User: The target is a carbohydrate binding domain-containing protein from Verrucomicrobiota, and the binder is an 81-residue minibinder. What kind of surface does the binder cover?
Target sequence: MRTLRLALLAGMLSLGAGRLAAQTPIEGEDFENVKAQLVDWSATWQPAGEPAVYRPAAKWDSPFTIVADSADAHSGNQALKWEFSGEIQGMVLLNFPPLQVNATELELRFFVKTRGIDKAGRLAVDEADSSGKRLKSNWAAVLVQPSDSWTEVVWRGKVGGDTSRLRVFLAYDGMPAGATVWIDDITVKPVPGN
Starting binder sequence: EEEEEEEEEEEKKELLQNALAFLDFMHEILKDAMEEKGASPEQKKRYEELKEKFDNIDENDLKAMQKLLVEMQALKKDIDA

In silico complex, binder last:
């Protein structure tokens, strides 16, 4: 118990009452009424000096925060703000909540703005079934270029017939201290004309 | 206790899924580094050995995934040098 709590960081457990429901998929996200939904956002990173280790931010003191930000939004009044108080030397991944889908050709769109970053992030889109079990990993060549203006990211792809959820990751290989990523206005829709 | 046990099992699944995501990501950036910076014949041979392990990885073996992650990171560092 105590070792598990130390490995899992006690801060995450303040929201544990909804843990079983935390994997409820969403159909989109504009962050306008999102307090419960931000608890479904997480990130995992490799701490310095421990190359085989990765830590989920919900369980560990992390060098970043993931919060709703009312000071800067693409539309409406709020966006997700992923802000780094410290450097990440290894890899870091932001996990989207599962996205509910019910078509075999899909278009995922969202807006991103960055500060203090001079490298591209990489978007991965994994297929999962209705229980959340991973079916296939799709590391599409969709790069999230750094930009101090809101930029739309678009992923379009085909998925298997058993796929009912998308698990989306935004990943960086290294992140400088002071870096910030904002995300807003996430949609996933069937490809038009089908 | 049943609820706590279900939460621990779900956390294990998430841990494995995150480990797979890290491994997939490392593999992609290693491939990109080899293409962009080039790789020696020895580095290409090392990559093919790691790719064989990657293609056959047991998605329930966290330790094997972590070891492969370290090996890929080491090759990437060697290519970047």
């Amino acid at each position: 118990m105590r070792t598990l709590r130390l490995a899992l960081l006690a801060g995450m457990l303040s929201l544990g009452a909804g843990r079983l429901a935390a994997q409820t998929p969403i159909e989109g996200e504009d962050f306008e009424n999102v307090k419960a939904q931000l608890v479904d956002w997480s990130a995992t990173w490799q701490p310095a000096g421990e190359p085989a280790v990765y830590r989920p931010a919900a369980k560990w003191d992390s060098p970043f925060t993931i919060v709703a930000d009312s000071a800067d939004a693409h539309s409406g009044n709020q966006a997700l703000k992923w802000e780094f108080s410290g450097e990440i030397q290894g890899m870091v991944l932001l996990n989207f909540p599962p996205l509910q889908v019910n078509a075999t050709e899909l278009e995922l769109r969202f807006f991103v703005k960055t500060r203090g970053i001079d490298k591209a992030g990489r978007l991965a889109v994994d297929e999962a079934d209705s229980s959340g079990k991973r079916l296939k990993s799709n590391w599409a060549a969709v790069l999230v270029q750094p930009s101090d203006s809101w930029t739309e990211v678009v992923w379009r792809g085909k998925v298997g017939g058993d796929t009912s959820r998308l698990r989306v990751f935004l990943a960086y290989d290294g992140m400088p201290a002071g870096a910030t990523v904002w995300i807003d206005d996430i949609t996933v829709k069937p490809v038009p004309g089908n | 206790e049943e609820e706590e046990e279900e939460e621990e099992e779900e956390e294990k699944k998430e841990l494995l899924q995150n480990a797979l995501a890290f491994l997939d990501f490392m593999h992609e950036i290693l491939k990109d580094a080899m293409e962009e910076k080039g790789a020696s014949p020895e580095q290409k041979k090392r990559y093919e050995e790691l790719k064989e392990k990657f293609d056959n990885i047991d998605e329930n073996d966290l330790k094997a995934m972590q070891k492969l992650l370290v090996e890929m990171q080491a090759l990437k560092k060697d290519i970047d040098a």

Model: It covers a mixed surface. Target strands supply a greasy patch, Met91 and Leu93, with charged Arg122, Asp126, Arg167 and Asp173 around it. Target loops add Ala52, Tyr54, Arg134 and Trp139. The binder's first helix does most of the covering, with Phe22 and Phe25 on the greasy patch, while its third helix reaches target Gln46, Ala52 and Asp173. Nothing here is measured in a laboratory: the structures and the effects on binding are all computational predictions.

User: Take the starting design as the template. Binder Phe22 touches target Thr44, Trp45, Gln46, Tyr54, Met91 and Leu93, and binder Glu59, in a loop, just grazes target Arg134. What does F22I/E59R do?

Model: This mutant is a poorer predicted binder, so the template stays. Ile22 loses contact with target Trp45 and Gln46, and Arg59 puts a positive charge near the positive Arg134. Lost aromatic surface and charge repulsion may both contribute, but the pair doesn't separate them.

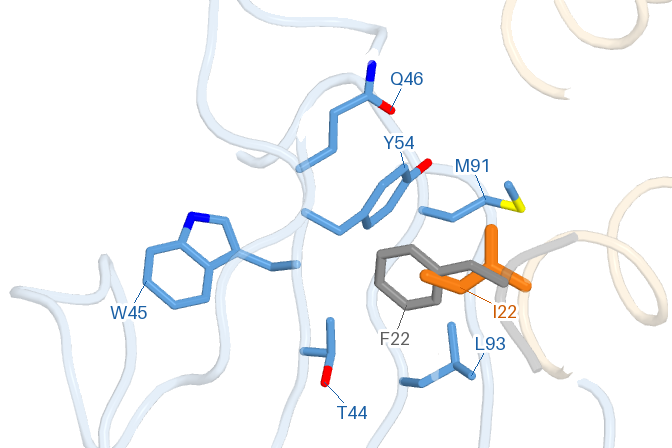
F22I, with the old side chain in gray, the new one in orange and target residues, including Trp45, Tyr54, Met91 and Leu93, in blue. Dashes in these pictures mark polar contacts in a single prediction; the discussion ignores those that don't recur across predictions.

User: Next is L62F, on the third helix. Leu62 makes only slight contact with target Tyr54. Does a larger aromatic ring there matter?

Model: The mutation is predicted to be harmless, neither better nor poorer, and isn't carried forward. Phe62 does rest against target Tyr54, and binder Leu69 now touches it too, but binder Lys76 loses its salt bridge with target Asp173. The gain and the loss may offset each other.

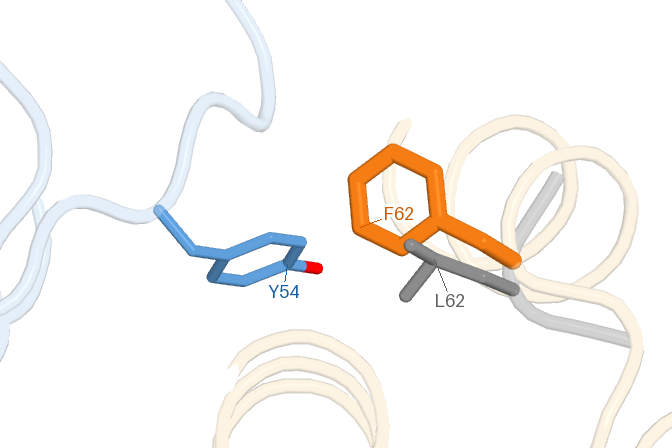
L62F beside target Tyr54.

User: What about D32S/L62M? Asp32 forms a salt bridge with target Arg122, and Leu62 is the same lightly placed residue as before.

Model: Together they leave predicted binding about level, and the template is unchanged. Ser32 keeps a hydrogen bond to target Arg122 but has no charge to offer it, and Met62 still only brushes target Tyr54. The surviving polar contact may be enough to hold the level.

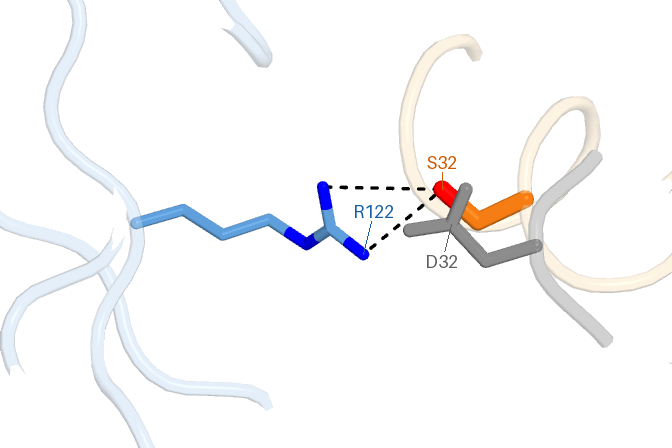
D32S beside target Arg122.

User: Now D24Y/Q66N. Asp24 has a salt bridge with target Arg134 and a hydrogen bond to target Ser137. Gln66 hydrogen-bonds to the backbone of target Ala52 and lies against that residue.

Model: Again there is no clear predicted change, so neither mutation is kept. Tyr24 hydrogen-bonds to target Arg134 and spreads over Ser137 and Trp139, while Asn66 has only light contact with Ala52 and Val53. Tyrosine can probably stand in for the lost charge by offering both polarity and an aromatic surface, though the binder also shifts and Lys76 loses its salt bridge with Asp173.

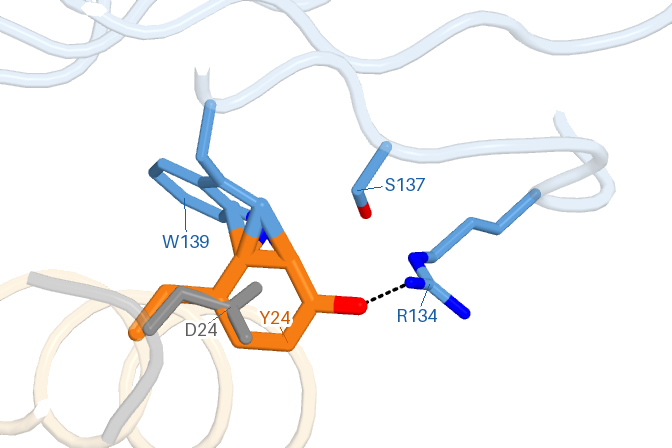
D24Y beside target Arg134, Ser137 and Trp139.

User: Try N18S/A19I on the first helix. Asn18 has faint contact with target Thr44, Tyr54, Asn95 and Phe169, and Ala19 sits against target Tyr54.

Model: This mutant is on a par with the template, which stays as it is. Ser18 gains a hydrogen bond to target Thr44, and Ile19 still covers Tyr54. Against that, binder Phe22 leaves target Trp45 and Gln46, and the Lys76 salt bridge is lost once more. The contacts point both ways.

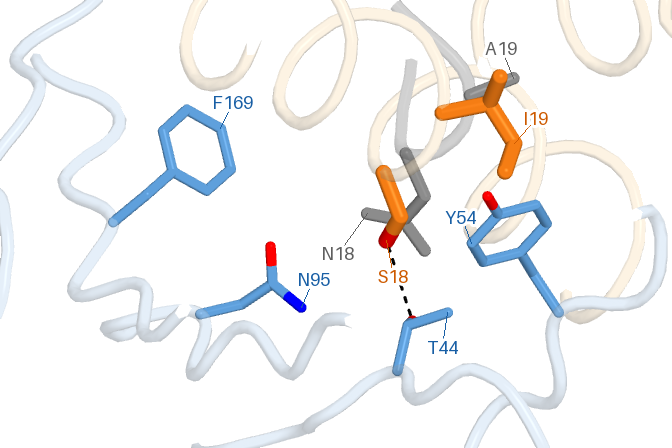
N18S and A19I near target Thr44, Tyr54, Asn95 and Phe169.

User: And A19R alone, replacing that small alanine beside target Tyr54 with a long, charged residue?

Model: It is predicted to be harmless, but it brings no gain and isn't adopted. Arg19 trades the contact with target Tyr54 for a hydrogen bond to the backbone of Ala52, and binder Asn18 picks up one to target Asn95. A polar contact seems to replace a greasy one at no net cost.

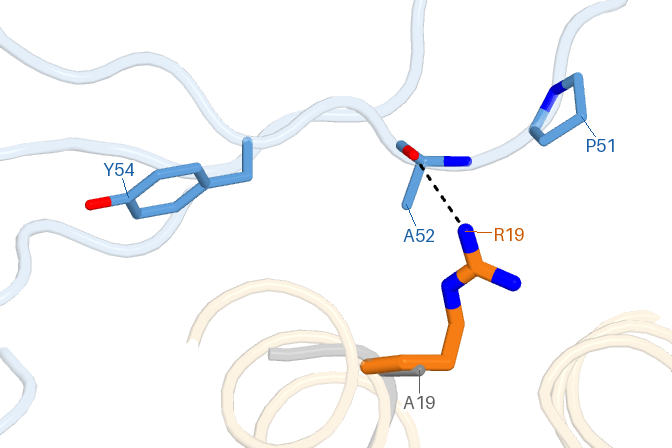
A19R near target Pro51, Ala52 and Tyr54.

User: Then I29L, a swap between two greasy residues of the same size. Ile29 lies against target Met91 and Asp173.

Model: The mutation is predicted to be helpful, and I29L joins the template. Leu29 touches the same two target residues, and the only other listed gain is binder Gln17 resting against target Arg167. Those contacts don't really explain the improvement.

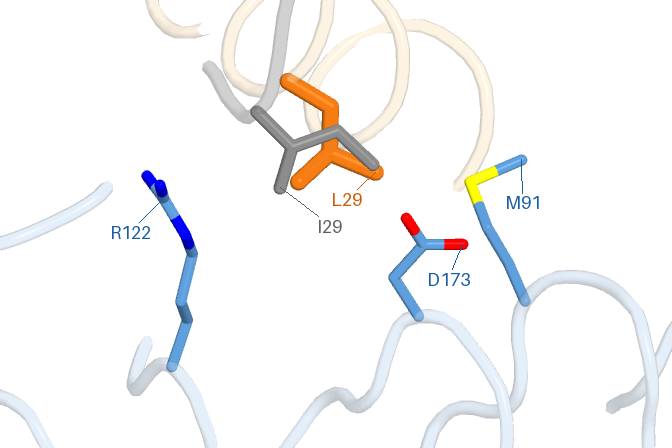
I29L near target Met91, Arg122 and Asp173.

User: On that new template, consider M26F/L69M. Met26 rests on target Met91, and Leu69 has slight contact with target Ala52 and Met91.

Model: This is a poorer predicted binder, and both mutations are dropped. Phe26 and Met69 each sit against target Met91, yet binder Gln73 loses its hydrogen bond to target Gln46. That loss may contribute, but nothing shows which mutation is responsible.

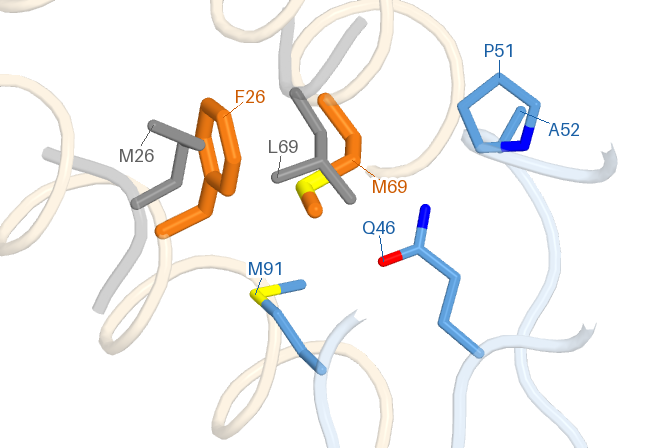
M26F and L69M near target Gln46, Ala52 and Met91.

User: What of E7F/L20Y? Glu7, near the start of the first helix, lightly touches target Arg19, and binder Leu20 lies against target Arg134.

Model: The pair is a better predicted binder, and both mutations enter the template. Phe7 now covers target Leu20, a greasy partner that suits it better than glutamate, and Tyr20 keeps the contact with target Arg134. The gain comes despite losses: binder Leu15 leaves target Tyr54, Gln17 leaves Arg167, and Asp24 loses its salt bridge with Arg134. Credit can't be divided between the two.

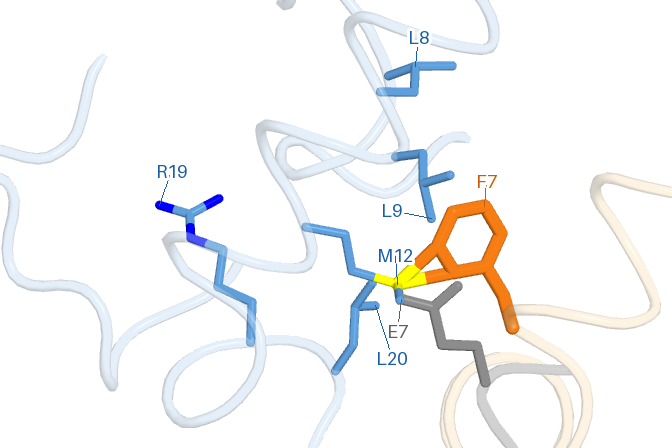
E7F near target Leu8, Leu9, Met12, Arg19 and Leu20.

User: Can more tyrosine help, as in E10Y/Q66Y? Glu10 sits against target Ala21. Gln66 hydrogen-bonds to the backbone of target Ala52 and touches Tyr54.

Model: Together they are predicted to be harmful, so the template holds. Tyr10 still meets target Ala21, and Tyr66 touches both Ala52 and Tyr54, but binder Phe7 comes away from target Leu20. Losing that greasy contact is a possible reason; which tyrosine is to blame stays open.

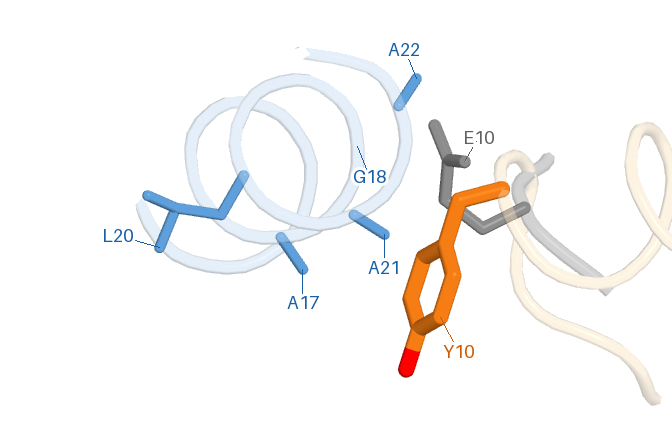
E10Y near target Ala17, Gly18, Leu20, Ala21 and Ala22.

User: F25K looks drastic. Phe25 covers target Met91, Leu93, Arg122, Trp139, Ala171, Tyr172 and Asp173. What happens when lysine takes its place?

Model: The mutant is a better predicted binder, and F25K is carried forward. Lys25 still lies along target Met91, Leu93 and Trp139, and adds a salt bridge with Asp126 and a hydrogen bond to Ser137. Binder Asp24 also regains its salt bridge with target Arg134. The likely reason is that lysine pairs a long greasy stem with a charge that suits Asp126, which seems to outweigh having Arg134's like charge nearby.

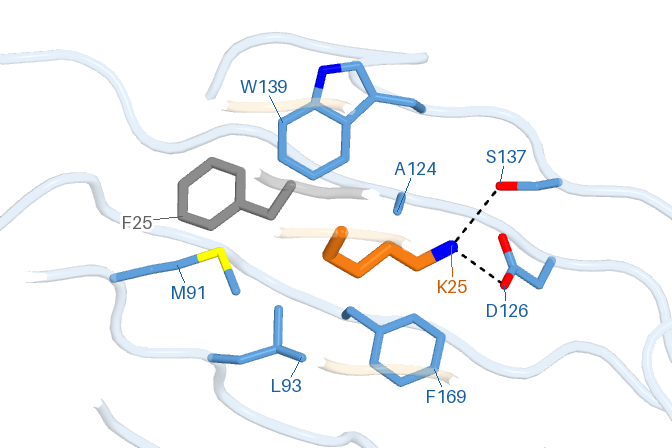
F25K near target Met91, Leu93, Asp126, Ser137 and Trp139.

User: Does Q66N behave differently on its own? In this template, Gln66 only skims target Ala52.

Model: No, it is predicted to be harmless, and the template keeps glutamine. Asn66 makes similarly light contact with target Pro51, Ala52 and Val53. With so little contact before or after, little change is to be expected.

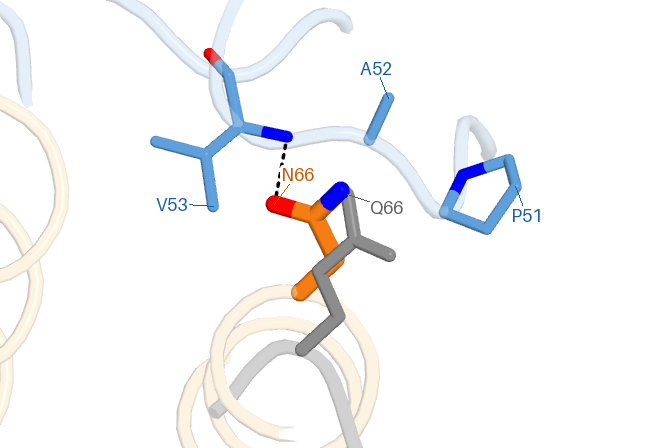
Q66N near target Pro51, Ala52 and Val53.

User: Back to position 22 with F22L alone. Phe22 now touches target Thr44, Trp45, Met91 and Leu93.

Model: F22L is a poorer predicted binder, and Phe22 stays. Leu22 reaches the same four target residues, but it is smaller and has no aromatic ring, which probably weakens the fit. The binder also shifts, and both Tyr20 and Asp24 lose their polar contacts with target Arg134.

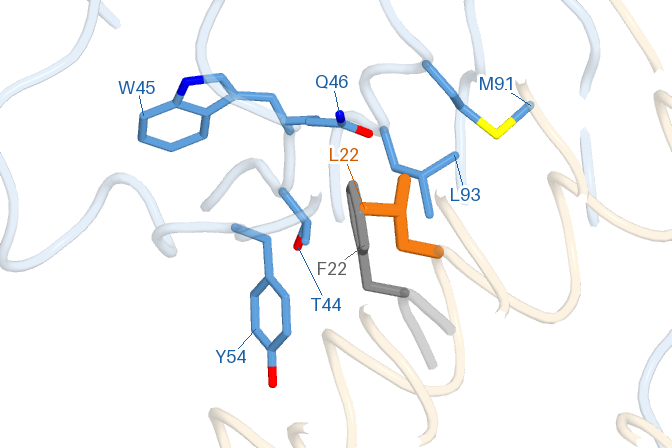
F22L near target Thr44, Trp45, Met91 and Leu93.

User: What about K76Y on the third helix, where Lys76 forms a salt bridge with target Asp173?

Model: The mutation is predicted to be harmful and is left out. Tyr76 both hydrogen-bonds to target Asp173 and lies against it, but it has no positive charge to answer the aspartate's negative one. That is the likeliest reason, though the binder shifts as well.

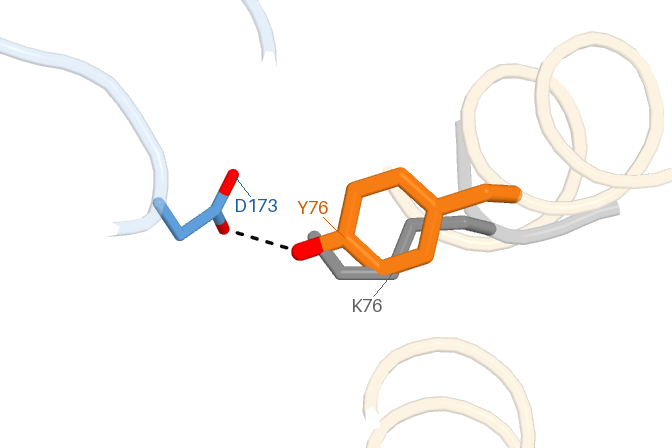
K76Y beside target Asp173.

User: Would a large aromatic at position 25 beat the lysine? K25W gives up the salt bridge with target Asp126 and the hydrogen bond to Ser137.

Model: It doesn't: this is a poorer predicted binder, and Lys25 remains. Trp25 recovers the broad contacts that Phe25 had, including target Arg122, Ala171 and Tyr172, but it can't pair with Asp126. Binder Asp24 loses its salt bridge with target Arg134 too. Greasy coverage alone seems to be worth less here than the charge.

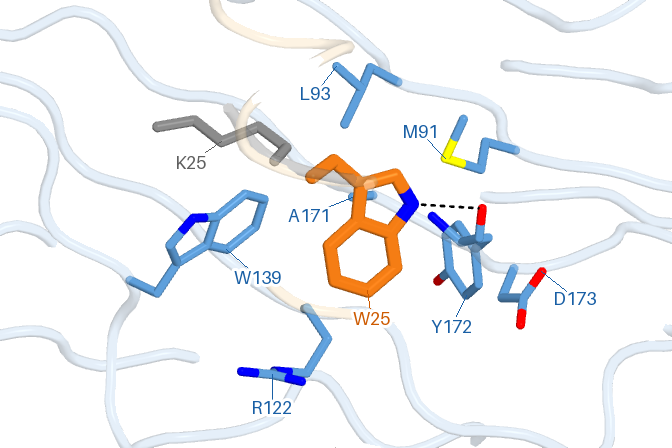
K25W near target Met91, Leu93, Arg122, Trp139 and Tyr172.

User: And a small polar residue there, in K25N/E28Q? Lys25 has the contacts just described, and Glu28 sits against target Trp139.

Model: This mutant is also predicted to bind more poorly, and the template stands. Asn25 keeps target Met91, Leu93 and Trp139 but loses Asp126 and Ser137, while Gln28 still touches Trp139. Asparagine is shorter than lysine and uncharged, which fits the result, although E28Q may share in it.

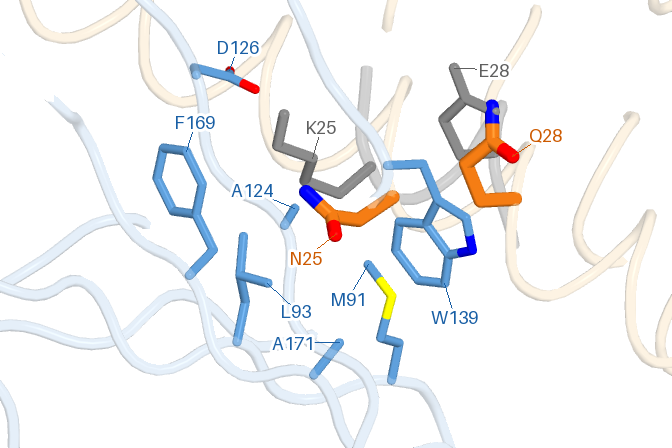
K25N and E28Q near target Met91, Leu93, Asp126 and Trp139.

User: Which design comes out on top overall?

Model: The template carrying E7F/L20Y/F25K/I29L is the best, and by a large margin it is a better predicted binder than the starting design.
Final binder sequence: EEEEEEFEEEEKKELLQNAYAFLDKMHELLKDAMEEKGASPEQKKRYEELKEKFDNIDENDLKAMQKLLVEMQALKKDIDA

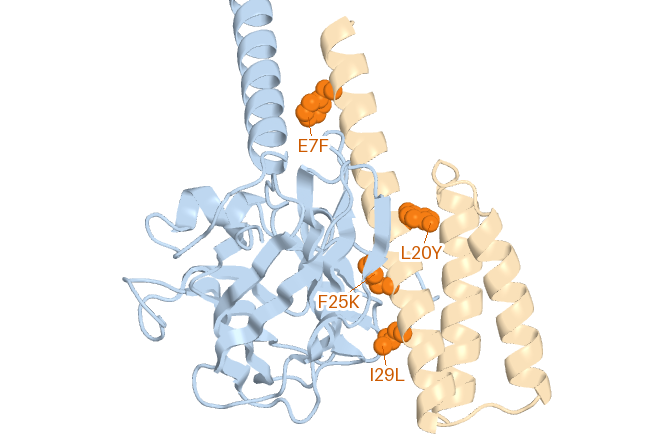
The whole final complex, with the target in pale blue, the binder in pale orange and the side chains that differ from the start as orange spheres.

User: So what does this target want from a binder?

Model: The predictions favor a first helix that mixes greasy and charged residues. At position 22 they favor phenylalanine over target Trp45, Met91 and Leu93: leucine alone is poorer, as is isoleucine alongside E59R. At position 25 they favor lysine, long enough to cover Met91 and Leu93 and charged to meet Asp126. Phenylalanine and tryptophan fall short there, as does asparagine when paired with E28Q. Leucine beats isoleucine at position 29, for reasons the contacts leave unclear.

Phe7 and Tyr20 are favored as a pair, with no telling which matters more. On the third helix, Lys76 suits target Asp173 better than tyrosine does, yet several harmless mutants lose that salt bridge, so its weight is uncertain.

Other positions look forgiving. Position 19 accepts arginine, position 62 phenylalanine and position 66 asparagine, all without predicted gain. Changes at 18, 24 and 32 also look harmless, but only in pairs and on the earliest template.

What to avoid is shrinking Phe22, or giving up the positive charge at position 25 or 76. M26F/L69M and E10Y/Q66Y are best avoided as pairs, since the culprit in each is unknown. It also seems prudent not to place a new positive charge beside target Arg134 unless, like Lys25, it has an acidic partner within reach.